Nanobody variants against a Lactobacillaceae helix-turn-helix regulator

The target is a helix-turn-helix transcriptional regulator from Lactobacillaceae.

Target sequence: MQDSSAFNIKSARVKAGFSQEQMANKLKMSRQTYREYENGRRVFRVDKAWEFSCLCNIPFKQIIFFEDNYTSSVVMKRKEQLECTK

Starting nanobody, numbered sequentially along the chain: EVQLVESGGGLVQPGRSLTLSCAASGFTFSAYSMGWYRQAPGKQRELVAAIDSSYTLYADSVKGRFTISRDNAKNSIYLQMNSLRPEDTALYYCARPNKDRNGNLHLVWGQGTQVTVSS

All structures here are predicted, and the binding outcomes are computed from them rather than measured.

1. The Lys99→Leu variant, altered in the binder's CDR3 loop, is predicted to bind on par with its parent, the best design so far. Lysine hydrogen-bonds to target Asn57 and the backbone of Leu55, while leucine keeps only a nonpolar contact with Leu55. Those bonds seem dispensable, and the starting design remains the parent.

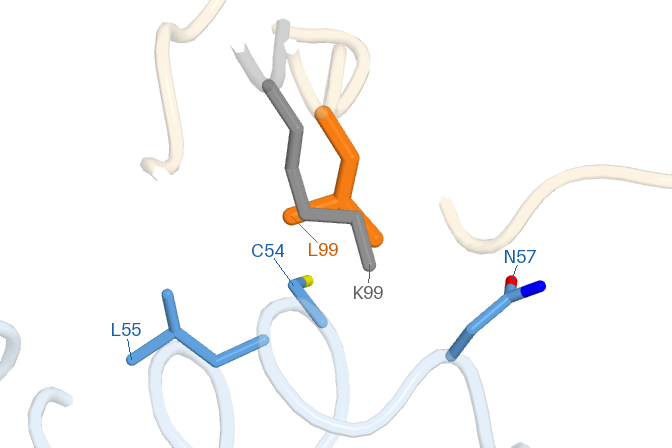
Lys99→Leu beside target Cys54, Leu55 and Asn57, with the old side chain in gray, the new one in orange and target residues in blue. The close-ups each come from a single predicted structure, whose polar contacts are dashed; the text goes by what most predictions agree on, which may be fewer bonds.

2. Computed for Gly103→Arg in CDR3: tighter binding to the target. Glycine offers only a backbone hydrogen bond to target Lys26. Arginine instead bonds to the backbone of target Ala16 and rests against Phe18, a longer reach that probably outweighs binder Lys99 losing its packing with target Leu55. Arg103 is kept.

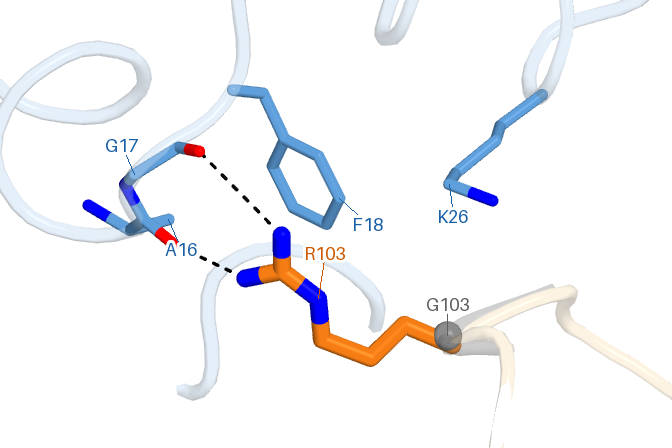
Gly103→Arg with target Ala16, Gly17, Phe18 and Lys26.

3. Per the model, Thr56→Gly in CDR2 moves binding upward from the parent. Both residues only graze target Phe60, but binder Asp52 gains a contact with target Pro59. Glycine's backbone freedom may help the loop settle against the target. Gly56 is carried forward.

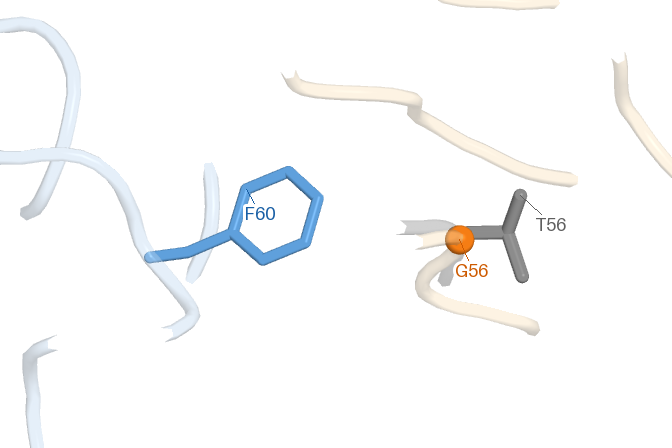
Thr56→Gly near target Phe60.

4. Predicted binding after Lys99→Leu, now on the updated parent, is again about the same. Hydrogen bonds to target Asn57 and the Cys54 backbone give way to nonpolar contact with target Leu55, apparently an even trade. The parent is unchanged.

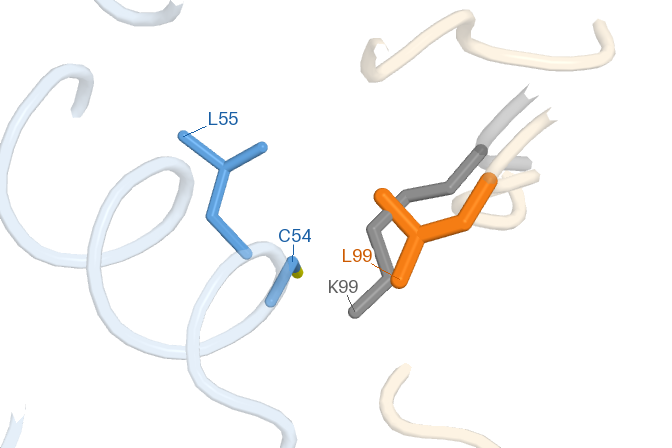
Lys99→Leu by target Cys54 and Leu55, with the old binder overlaid on the new pose.

5. The Tyr58→Phe variant is expected to bind about as well as the parent. This CDR2 position only brushes target Val46, with or without its hydroxyl, and the binder shifts on the target at no evident cost. Tyr58 stays.

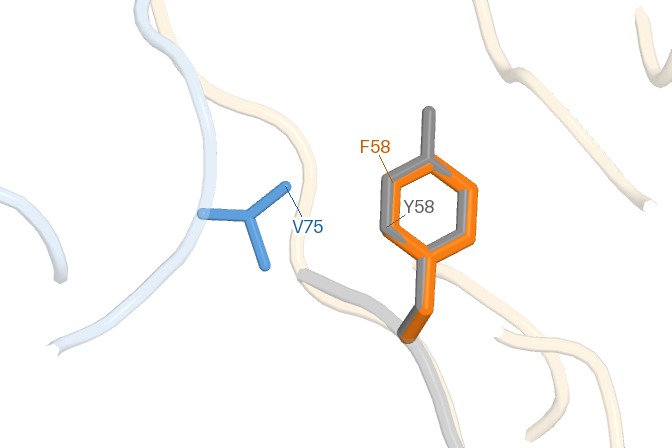
Tyr58→Phe and target Val75, with the old binder overlaid on the new pose.

6. Computed for Leu105→Asn in CDR3: far weaker binding. Leucine lies against Glu51, Cys54 and Leu55 on a target helix, where polar asparagine finds no lasting contact. The binder shifts, gaining contacts through its Tyr37 and His106 but losing others at Ser33, Asp52 and Lys99. Leu105 looks like a hydrophobic anchor and is retained.

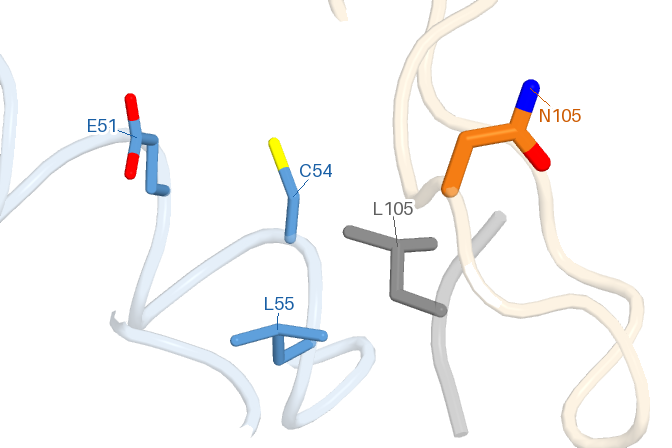
Leu105→Asn with target Glu51, Cys54 and Leu55.

7. Modelled binding after Asn104→Ser in CDR3 moves sharply downward. Asparagine hydrogen-bonds to target Lys26, which the shorter serine hardly reaches. Binder Asn102 and Lys99 lose their hydrogen bonds too, although Arg103 gains a backbone bond to that target lysine. Asn104 may hold the whole loop in register, and it stays.

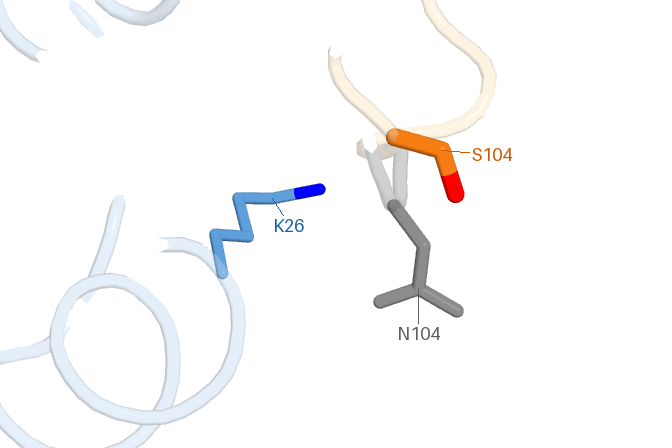
Asn104→Ser beside target Lys26.

8. Binding after Ala95→Thr is predicted to match the parent's. At the base of CDR3, either residue makes only glancing contact with target Trp50, so the added bulk seems to have little to act on. The replacement is not kept.

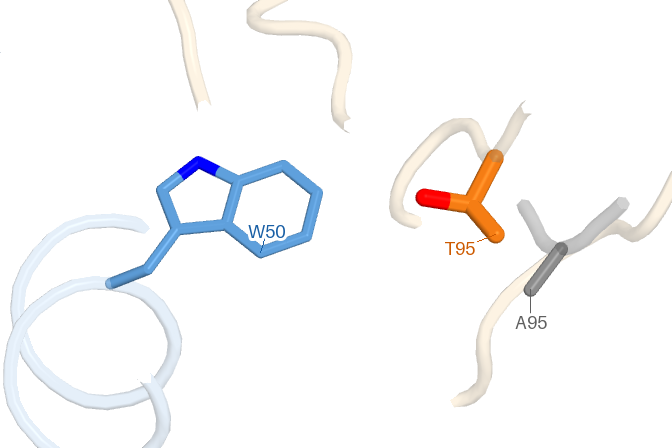
Ala95→Thr near target Trp50.

9. The Met34→Phe variant is expected to show binding level with the parent's. Like methionine, the aromatic ring at this CDR1 position scarcely meets target Trp50, and no new contact appears. Met34 remains.

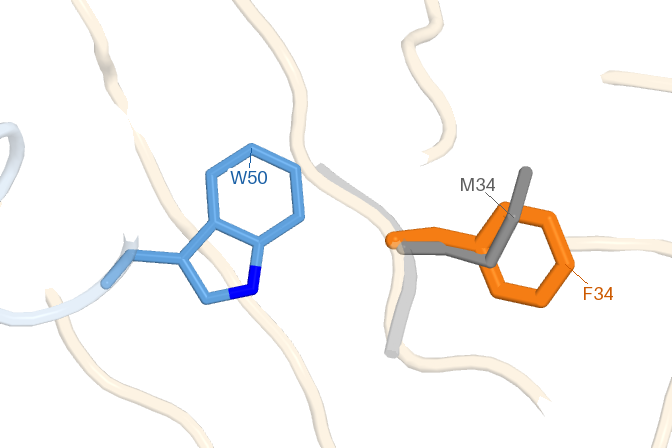
Met34→Phe and target Trp50, with the old binder superimposed on the new pose.

10. Computed for Leu107→Tyr in CDR3: essentially unaltered binding. Both side chains sit against target Trp50, suggesting that there is room for a ring but no particular reward for tyrosine. The parent keeps leucine.

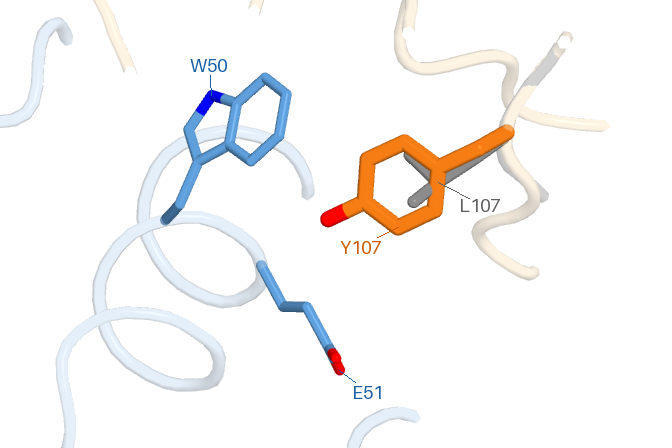
Leu107→Tyr with target Trp50 and Glu51.

11. Per the model, Ser33→Thr in CDR1 moves binding neither up nor down. Threonine preserves the hydroxyl, along with both the hydrogen bond and the close fit to target Trp50. Its extra methyl appears harmless, and Ser33 stays.

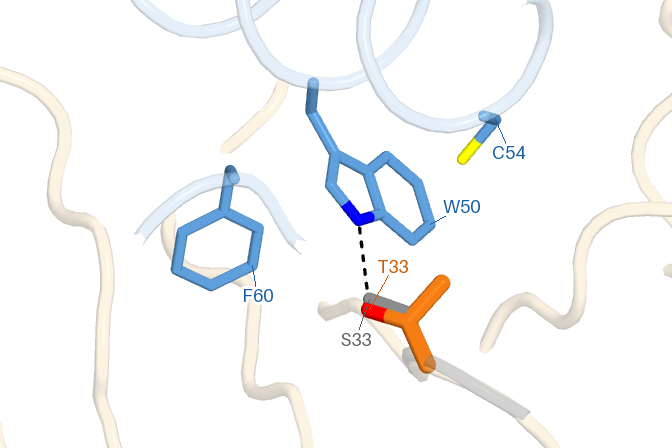
Ser33→Thr with target Trp50, Cys54 and Phe60.

12. Predicted binding after Ala50→Ile in CDR2 is worse than the parent's. Alanine fits against both Trp50 and Phe60 of the target, whereas isoleucine keeps only Trp50. The branched side chain is probably too bulky for the space by these rings, so alanine remains.

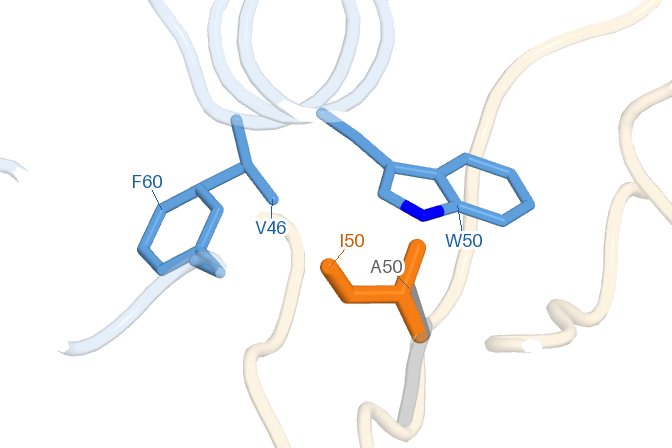
Ala50→Ile by target Val46, Trp50 and Phe60, with the old binder overlaid on the new pose.

13. The Arg103→Val variant is expected to bind far more weakly than the parent. Valine makes a backbone bond to target Lys26 but gives up Ala16 and Phe18. Binder Arg101 takes over those contacts, while Asn102 and Asn104 lose their bonds to target Lys26, and Lys99 its bond to target Asn57. This rearrangement of CDR3 may explain the large cost. Arg103 stays.

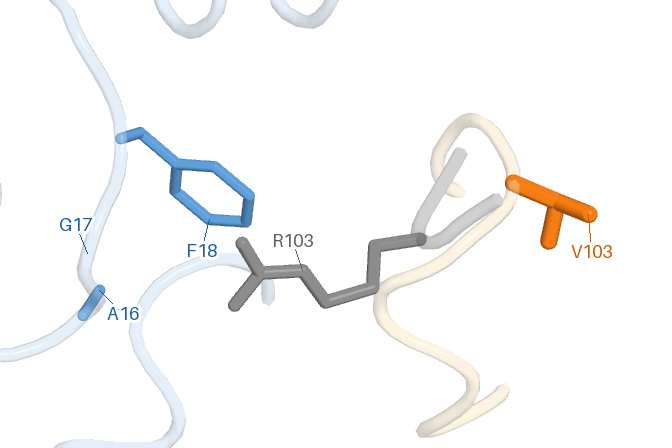
Arg103→Val with target Ala16, Gly17 and Phe18.

14. Computed for Ser53→Thr + Ser54→Thr + Lys99→Leu + Leu107→Phe: tighter binding. In CDR2, the hydrogen bond to target Lys61 passes from position 53 to 54. In CDR3, Leu99 trades hydrogen bonds for contact with target Leu55, Phe107 covers target Glu51 as well as Trp50, and Arg103 adds a backbone bond to target Lys26. Broader packing on the helix may help, but no single replacement can be credited, and Lys99→Leu alone makes little difference. All four enter the parent.

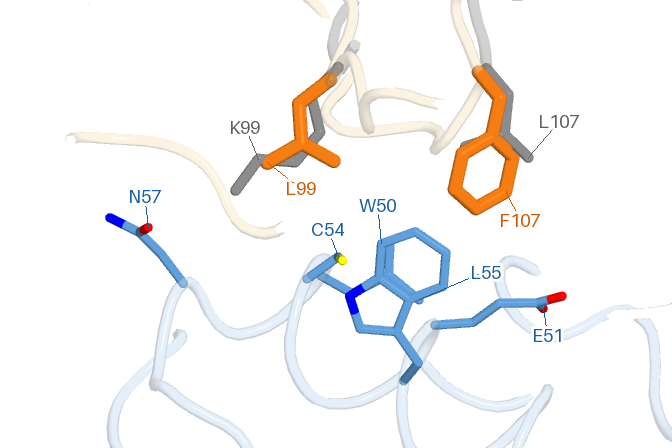
Lys99→Leu + Leu107→Phe with target Trp50, Glu51, Cys54, Leu55 and Asn57.

15. Modelled binding after Gly56→Leu moves downward. Glycine skims target Phe60, while leucine finds no stable partner. The binder shifts, bringing its Leu57 against target Trp50 but losing the Ser33 hydrogen bond to that residue and the Asp52 contact with target Phe60. As with threonine, a side chain here seems to hinder the seating of CDR2. Gly56 is retained.

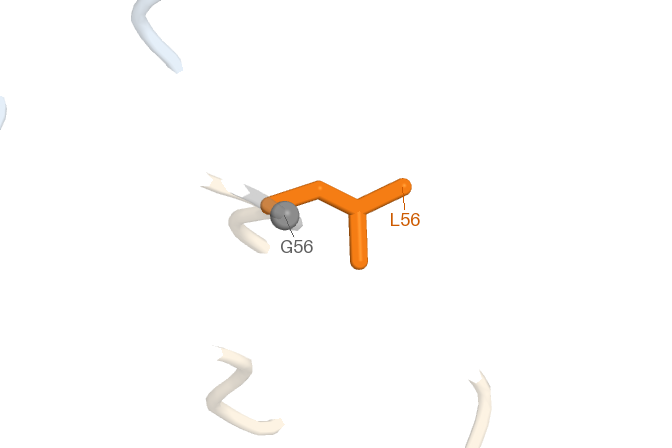
Gly56→Leu, with the old binder overlaid on the new pose and no target residue near enough to draw.

16. Binding after Asn102→Asp in CDR3 is predicted to be on par with the parent's. Both residues bond to target Lys26 through their backbone, which may explain the indifference to charge. Binder Asp52 gains a bond to the backbone of target Lys61 without evident benefit, and the parent stands.

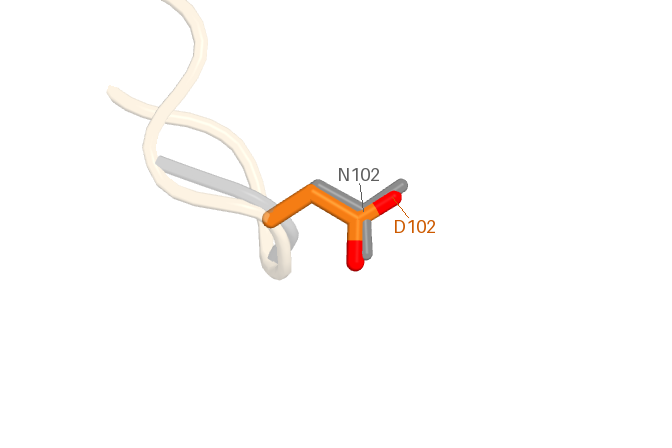
Asn102→Asp, with no target residue near enough to draw.

17. The Thr53→Glu + Thr54→Ser + Asn102→Asp + Arg103→Gly variant is predicted to show weaker binding than the parent. Glu53 forms a salt bridge with target Lys61, but position 54 loses its hydrogen bond there. Asp102 and Gly103 keep their backbone bonds to target Lys26, while the contacts with target Ala16 and Phe18 vanish. Losing arginine is a plausible cause, given variants 2 and 13, though this combination does not isolate it. None of the four is kept.

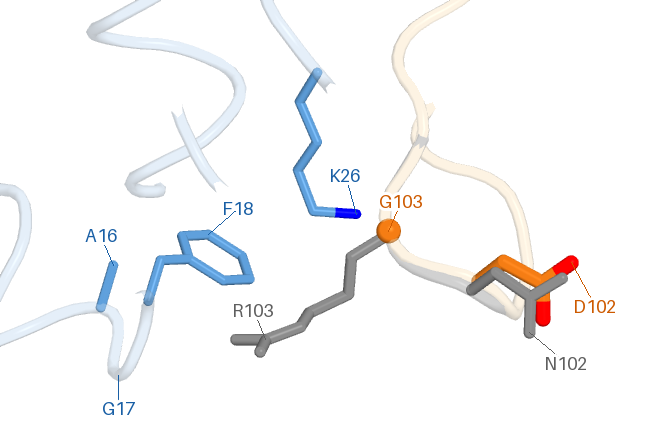
Arg103→Gly + Asn102→Asp with target Ala16, Gly17, Phe18 and Lys26.

The best design overall is variant 14, which differs from the start by Ser53→Thr + Ser54→Thr + Thr56→Gly + Lys99→Leu + Gly103→Arg + Leu107→Phe. Its predicted binding is far better than the start's, and its interface is modelled with confidence.

Final sequence: EVQLVESGGGLVQPGRSLTLSCAASGFTFSAYSMGWYRQAPGKQRELVAAIDTTYGLYADSVKGRFTISRDNAKNSIYLQMNSLRPEDTALYYCARPNLDRNRNLHFVWGQGTQVTVSS

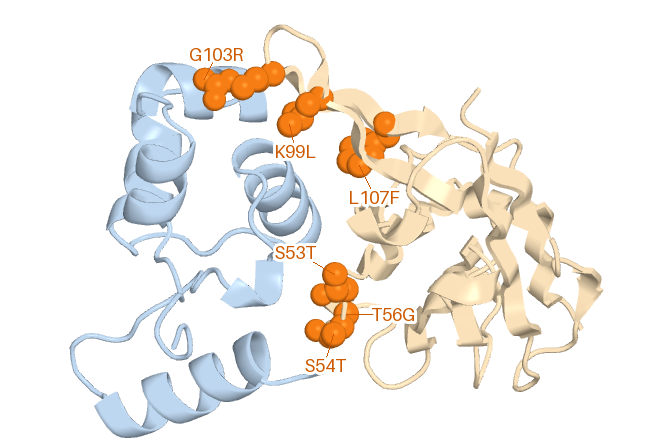
The final complex, with the target in pale blue, the binder in pale orange and side chains that differ from the start as orange spheres.

The predictions favor a binder that surrounds target Trp50 and covers the helix around it. Binder Tyr37, Leu47, Ala50, Pro97 and Phe107 supply nonpolar surface around the tryptophan, and serine or threonine at 33 adds a hydrogen bond. Hydrophobic Leu105 covers target Glu51, Cys54 and Leu55, while binder position 99 accepts lysine or leucine.

In CDR3, they also favor Asn104 for its bond to target Lys26 and a long arginine at 103 to reach target Ala16 and Phe18. In CDR2, they favor a small residue at 50 and glycine at 56, with Asp52, Tyr55 and Leu57 against target Phe60 and Thr54 bonding to target Lys61. The changes to avoid, as modelled, are added bulk at binder positions 50 and 56, a polar residue at 105, and shorter side chains at 103 and 104.